# Changing a minibinder against oxidized purine nucleoside triphosphate hydrolase

The target is oxidized purine nucleoside triphosphate hydrolase from Agaricomycetes.

Target sequence: MDWLPFQKAKLYTNAFIRRDGRLLLGYKKRGLGKDMYNGFGGKVDPGETPAEAAVRELQEEAGITAKLKHRATLLFMSPEIPEAAHIEIYYAEDYEGNVTESEEMRPEWFAIPDSEERHKEVIQTPKQVDPTTGLRFIPYDQMWEDDKLWLPAFLSGHDFVGRADFDSQGHMQKWWFALTS

Starting binder: MIIINKEEAEKSLKDPKYRKYMENVGEALARKTGKDVYFLAVDDDMEPTALYKLENGKIKLLKRY

Predicted structure:
Amino acid sequence: MDWLPFQKAKLYTNAFIRRDGRLLLGYKKRGLGKDMYNGFGGKVDPGETPAEAAVRELQEEAGITAKLKHRATLLFMSPEIPEAAHIEIYYAEDYEGNVTESEEMRPEWFAIPDSEERHKEVIQTPKQVDPTTGLRFIPYDQMWEDDKLWLPAFLSGHDFVGRADFDSQGHMQKWWFALTS
Amino acid sequence: MIIINKEEAEKSLKDPKYRKYMENVGEALARKTGKDVYFLAVDDDMEPTALYKLENGKIKLLKRY
């Protein structure tokens, strides 16, 4: 498959919240990525900055607020989307409020592997449970296929830019990513 | 450093269209960071297979693993 052409991109956000060695993800109930886990986010509205949209979407989808830091940019390409998705990715290590289920997302906490070796094991063998917390590790088998390429480095403190092109069945066909810090 | 799979790295070496796309990605990164740009080709297990450097707008092979 060749790199997908695009003329225009639409702005989206995705926010990841970490607390006490755990990652907050949302089970998506509807829309693109339904029945998969993701960070919290959505389209940037007219008149909004991506930072403003990220805060708004986090409140709408998980009921919390946080001081979000921009950490990454991802170009997401799929024939299922009429325009390229230009995704600005945010991160926070604390939040305020009570995590609350919304109509779009069911938030859940996942254990973060504490080493590169453990992270590789979790990616290769899904559905493992962290015995110290009783939580499932990050559910890469229920996430977009590109996440396993960058999320470990991202959670280790690296910023990135990247691109992932998908087919109509949701399988990743081509990708690159670059650590920027 | 730009990470890309082994197959796309090899395709970029053989096909001028794909090579130019990746060179453009590398040039954009070099301008954003002000640093030398390298490409690391990896296999399906994310193990390195080849290292390239962007020099004068061209991808040059440095090493195979």
């Amino acid at each position: 498959m060749d790199w997908l052409p695009f003329q225009k991109a639409k702005l989206y956000t995705n926010a990841f919240i970490r607390r006490d060695g755990r990652l907050l993800l949302g089970y998506k109930k509807r829309g693109l990525g339904k029945d998969m886990y993701n960070g919290f986010g959505g389209k940037v509205d007219p008149g909004e900055t991506p930072a403003e949209a990220a805060v708004r979407e986090l409140q709408e989808e998980a009921g919390i607020t946080a001081k979000l830091k921009h950490r990454a940019t991802l170009l997401f390409m799929s024939p299922e989307i009429p325009e390229a998705a230009h995704i600005e990715i945010y991160y926070a290590e604390d939040y305020e409020g009570n995590v609350t289920e919304s109509e779009e997302m069911r938030p859940e906490w996942f254990a973060i592997p504490d080493s590169e070796e453990r992270h590789k094991e979790v990616i290769q063998t899904p559905k493992q449970v962290d015995p110290t917390t009783g939580l499932r590790f990050i559910p890469y088998d229920q996430m977009w296929e590109d996440d396993k390429l960058w999320l470990p480095a991202f959670l280790s403190g690296h910023d990135f830019v990247g691109r992932a092109d998908f087919d109509s069945q949701g399988h990743m066909q081509k990708w690159w990513f670059a650590l920027t810090s | 450093m730009i990470i890309i799979n082994k197959e796309e790295a090899e395709k970029s070496l053989k096909d001028p269209k794909y090579r130019k796309y990746m060179e453009n990605v590398g040039e954009a990164l070099a301008r954003k960071t002000g640093k030398d740009v390298y490409f690391l080709a990896v296999d399906d297990d994310m193990e390195p297979t080849a290292l390239y450097k962007l020099e004068n707008g061209k991808i040059k092979l440095l090493k195979r693993y």

Every structure and every effect of a change described here is a computed prediction, not a measurement.

## Step 1: Y18S

As long as Y18S is included, the binder is predicted to outbind the starting design by a wide margin. Y18, in the binder's second helix, lies against target D2 and W3 and hydrogen-bonds to D2, whereas serine makes no lasting contact. Binder E47 loses its salt bridge to target K120, but binder E8 gains packing and a hydrogen bond with W3. Removing the bulky ring may let the helices settle better around that tryptophan. This variant becomes the incumbent, the best design so far.

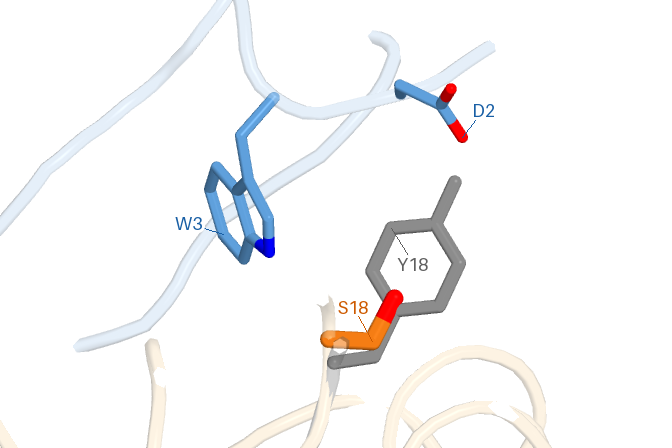
Y18S beside target D2 and W3, with the old side chain gray, the new one orange and target residues blue. Dashes in these pictures mark polar contacts in a single prediction; the text goes by what most predictions agree on, which may be fewer bonds.

## Step 2: I2M + V25I

With I2M + V25I present, the binder's modelled hold on the target loosens sharply. Position 2 in its first strand and position 25 in its second helix both still touch target W176, and the methionine also reaches target A178. However, binder I3 and M46 stop packing against target F177, and binder Y21 against target R163. The new side chains may unsettle their neighbors, though neither change can be blamed alone.

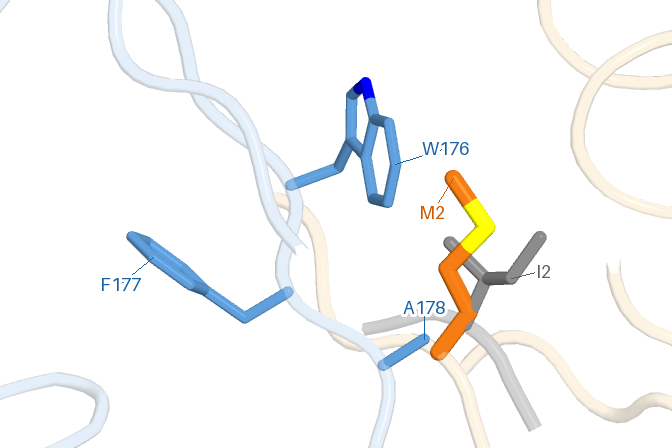
I2M with target W176, F177 and A178.

## Step 3: I2M + E8Q + Y21W

Introduce I2M + E8Q + Y21W and what you get is a steep decline in predicted binding. The variant cannot be placed reliably, so only the old contacts offer clues. Glutamine lacks the charge that pairs binder E8 with target K174, and tryptophan lacks the hydroxyl of binder Y21, a residue that hydrogen-bonds to target R163 and W176.

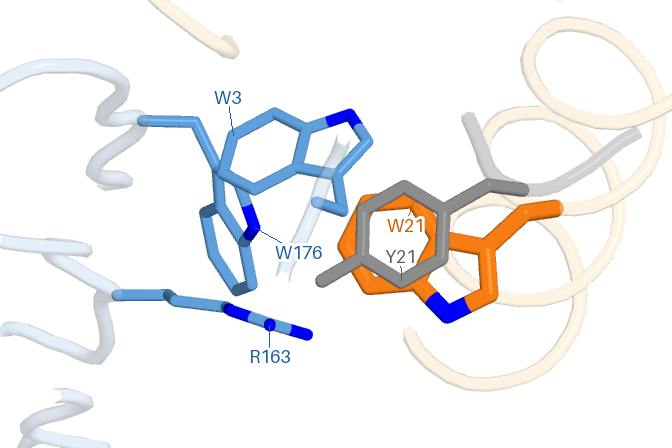
Y21W laid onto the incumbent's pose, with target W3, R163 and W176.

## Step 4: I4V + Y21L

In models of the complex, the I4V + Y21L variant binds far less favorably than the incumbent, and its position is uncertain. Valine shortens a strand side chain that rests on target W176. Leucine keeps binder position 21 hydrophobic but offers neither a flat ring for target W3 and R163 nor side-chain hydrogen bonds. Either loss could matter.

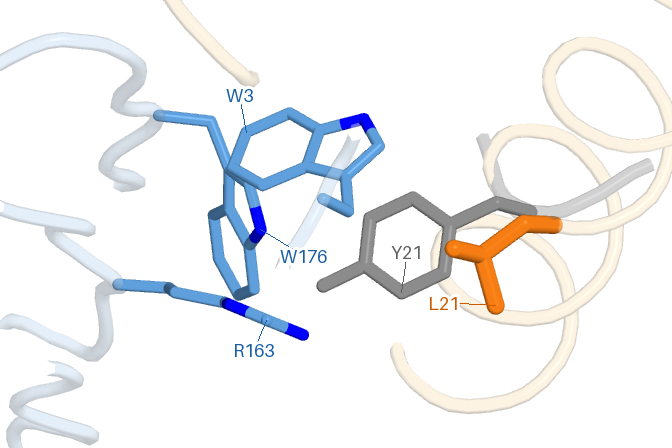
Y21L superimposed on the incumbent's pose, with target W3, R163 and W176.

## Step 5: K6N

The K6N substitution reduces predicted affinity for the target. Neither lysine nor asparagine keeps a steady target contact from this spot in the binder's first strand, so the contacts do not explain the decline.

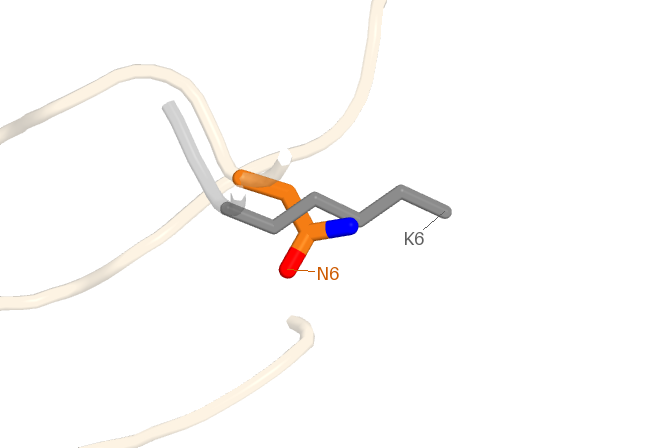
K6N, with no target residue near enough to draw.

## Step 6: I4M + K11F + Y21R

Next comes I4M + K11F + Y21R. This binder is expected to bind much more weakly than the incumbent and has no dependable placement. Phenylalanine removes the charge of binder K11, which pairs with target D2 but also sits near the positive target K174. Binder I4 and Y21, both partners of target W176, give way to flexible chains that may fit it less snugly.

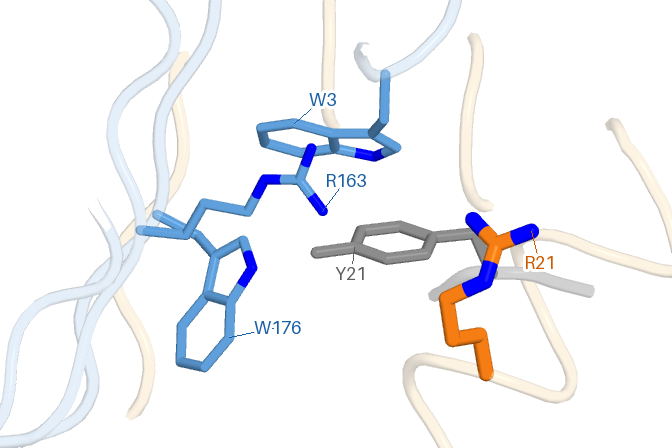
Y21R with target W3, R163 and W176.

## Step 7: M22R + L29M + K32L

As long as it carries M22R + L29M + K32L, the binder is predicted to fall far short of the incumbent. Along its second helix, M29 improves contact with target A178, while L32 loses a faint touch on target V161. Binder M22 nestles against target W3 and W176, and arginine keeps neither contact. Putting a charge in that aromatic patch is a plausible cause, though it is not tested alone.

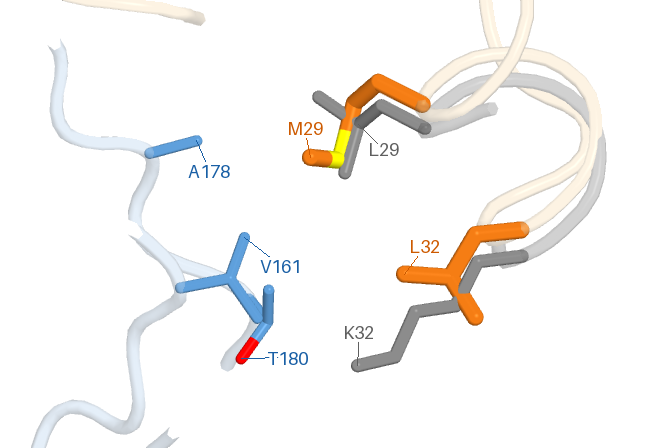
L29M + K32L with target V161, A178 and T180.

## Step 8: I3V + N5E

With I3V + N5E present, the binder's computed hold stays about the same. Valine retains the backbone hydrogen bond to target F177 but no longer packs against it. Glutamate keeps the contact with target W175 and adds a hydrogen bond to it. Loss and gain may cancel, and neither change is carried forward.

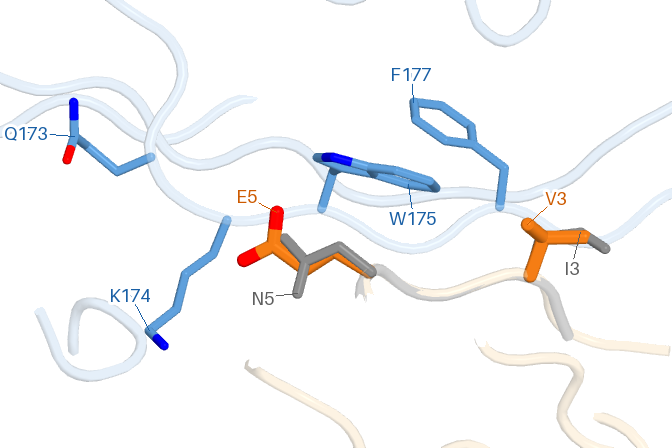
I3V + N5E with target Q173, K174, W175 and F177.

## Step 9: Y21R + V25S

Introduce Y21R + V25S and predicted binding drops heavily, with no trustworthy arrangement of the complex. Both original binder residues meet target W176, and Y21 also lies against target W3 and R163. Arginine could repel R163, while small, polar serine probably covers the tryptophan poorly.

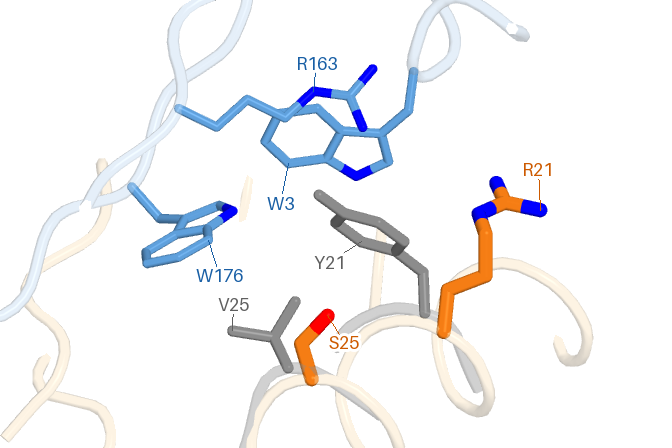
Y21R + V25S laid onto the incumbent's pose, with target W3, R163 and W176.

## Step 10: N5Q + V42L

In the modelled complex, the N5Q + V42L variant binds more favorably than the incumbent. Both side chains, one on each of the binder's first two strands, grow by a carbon and stay against target W175. Glutamine also hydrogen-bonds to the backbone of target Q173, and binder M1 gains a backbone hydrogen bond with target L179. These gains may outweigh lost packing by binder Y21, M22 and M46. Both changes join Y18S in the incumbent.

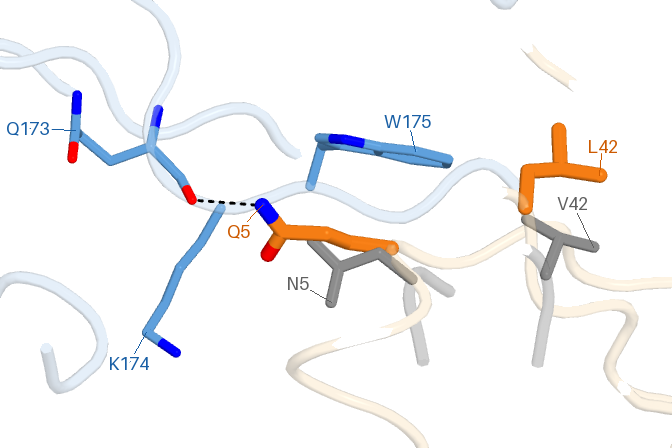
N5Q + V42L with target Q173, K174 and W175.

## Step 11: K6N

Applied to this incumbent, K6N reduces predicted affinity. Unlike the lysine, asparagine touches target W176, and the binder shifts. Binder Q5 pairs with the backbone of target F177, and binder E7 forms a salt bridge with target K174. These apparently fail to repay the lost contacts of binder M1, I2 and I3 with target L179, A178 and L149, respectively.

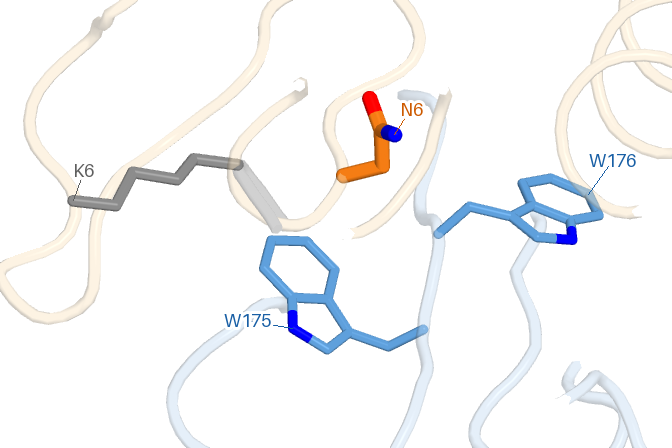
K6N with target W175 and W176, the old binder laid onto the new pose.

## Step 12: I3R + L42I

Next is I3R + L42I. This binder is computed to bind more weakly than the incumbent. Binder position 42 still meets target W175. Arginine at position 3 keeps the backbone hydrogen bond to target F177 but loses isoleucine's packing against target L149, W175 and F177, suggesting that strand pairing benefits from hydrophobic cover.

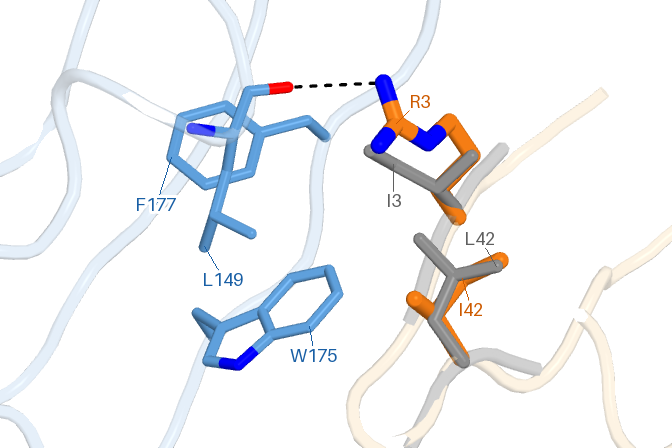
I3R + L42I with target L149, W175 and F177.

## Step 13: K6N + S18Y + M46F

As long as K6N + S18Y + M46F is included, the binder is expected to trail the incumbent badly. It shifts much as in step 11, with N6 against target W176, and the restored tyrosine meets target W3. At binder loop position 46, phenylalanine keeps target K148 and L149 and trades I123 for W175. Earlier steps cast suspicion on both K6N and S18Y, leaving the effect of M46F unclear.

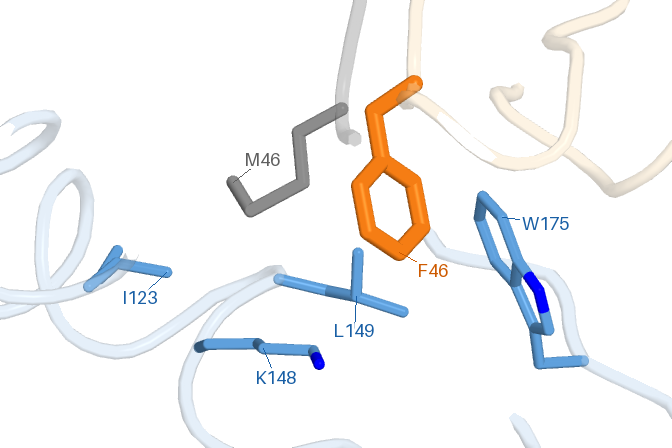
M46F with target I123, K148, L149 and W175.

## Step 14: I2L + E8R + E47I

With I2L + E8R + E47I present, the predicted hold loosens greatly, and no convincing pose emerges. Leucine reshapes a side chain that touches target A178. The other changes remove the acids pairing binder E8 with target K174 and binder E47 with target K120. Arginine near K174 may also turn attraction into repulsion.

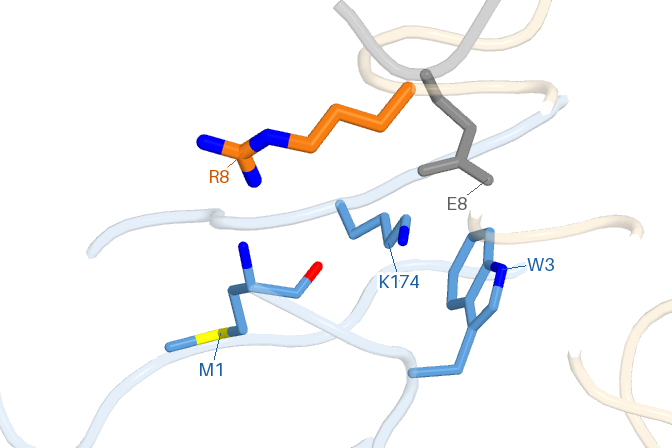
E8R with target M1, W3 and K174.

## Step 15: I2V + K6N + F39Y

Introduce I2V + K6N + F39Y and you get an improvement in predicted binding. The binder shifts so that its I4 pairs with the backbone of target F177. Where binder K6 had no steady partner, N6 hydrogen-bonds to the backbone of target Q173 and W175 and rests against K174 and W175. Binder V2 only grazes target A178 and its neighbors, and position 39 has no lasting contact before or after.

Since K6N alone is unfavorable, its companions probably enable this strand alignment, though their roles cannot be separated. All three changes enter the incumbent.

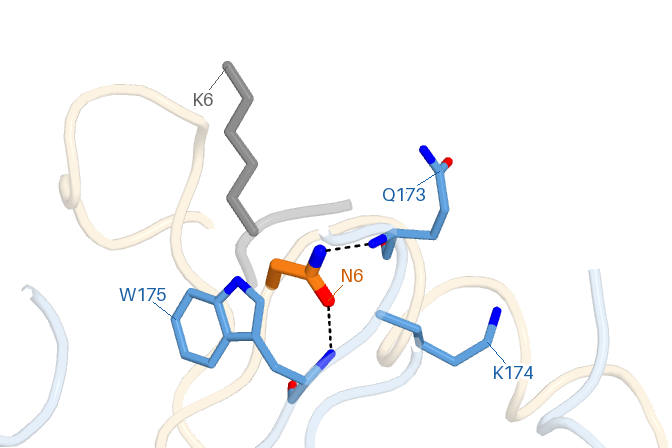
K6N with target Q173, K174 and W175.

## Step 16: V2F + S12G

In models of the complex, V2F + S12G binds far less favorably than the incumbent. Phenylalanine presses against target W176 and A178, while glycine loses the hydrogen bond from the binder's first helix to target W3. The pose moves, separating binder I3 from W176 and breaking binder I4's backbone bond to target F177. The large ring may displace the strand, and glycine may weaken the helix.

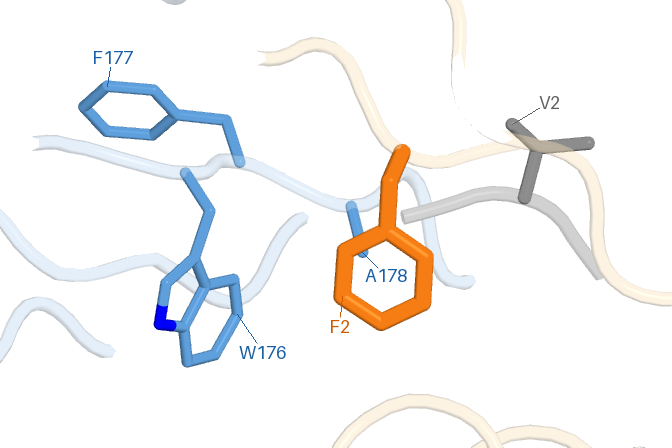
V2F with target W176, F177 and A178.

## The resulting design

The best design comes from step 15 and carries I2V + N5Q + K6N + Y18S + F39Y + V42L. It is predicted to bind far better than the start, with a confidently modelled interface.

Final binder: MVIIQNEEAEKSLKDPKSRKYMENVGEALARKTGKDVYYLALDDDMEPTALYKLENGKIKLLKRY

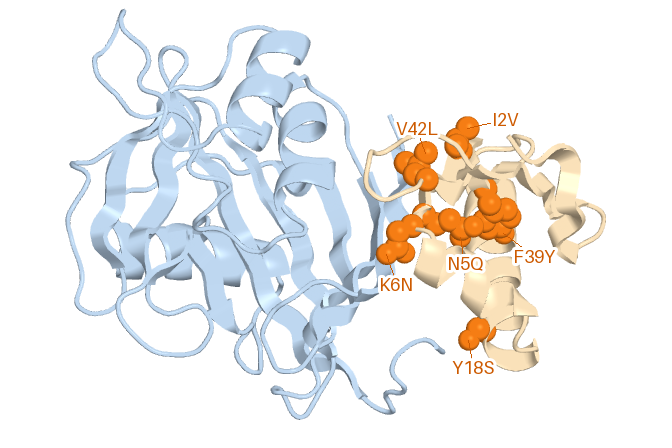
The whole final complex, with the target pale blue, the binder pale orange and side chains that differ from the start as orange spheres.

## What this target wants from a binder

The predictions favor a binder strand paired with target Q173 to F177. In the final alignment, binder I4 and N6 supply the backbone hydrogen bonds, I3 and Q5 cover target W176, and the hydrophobic loop residue M46 meets target L149 and W175. Asparagine at binder position 6 is favored only alongside I2V + F39Y.

They also favor an aromatic and hydrophobic helix face, binder Y21, M22 and V25, around target W3 and W176, with the tyrosine hydrogen-bonding to target R163 and W176. Small, polar serines at binder positions 12 and 18 suit target W3 and D2.

The predictions argue against tyrosine at binder position 18. Less directly, because these changes come in groups, they discourage replacing binder Y21, enlarging position 2, putting arginine at 3 or 22, or removing the acid at 8 beside target K174.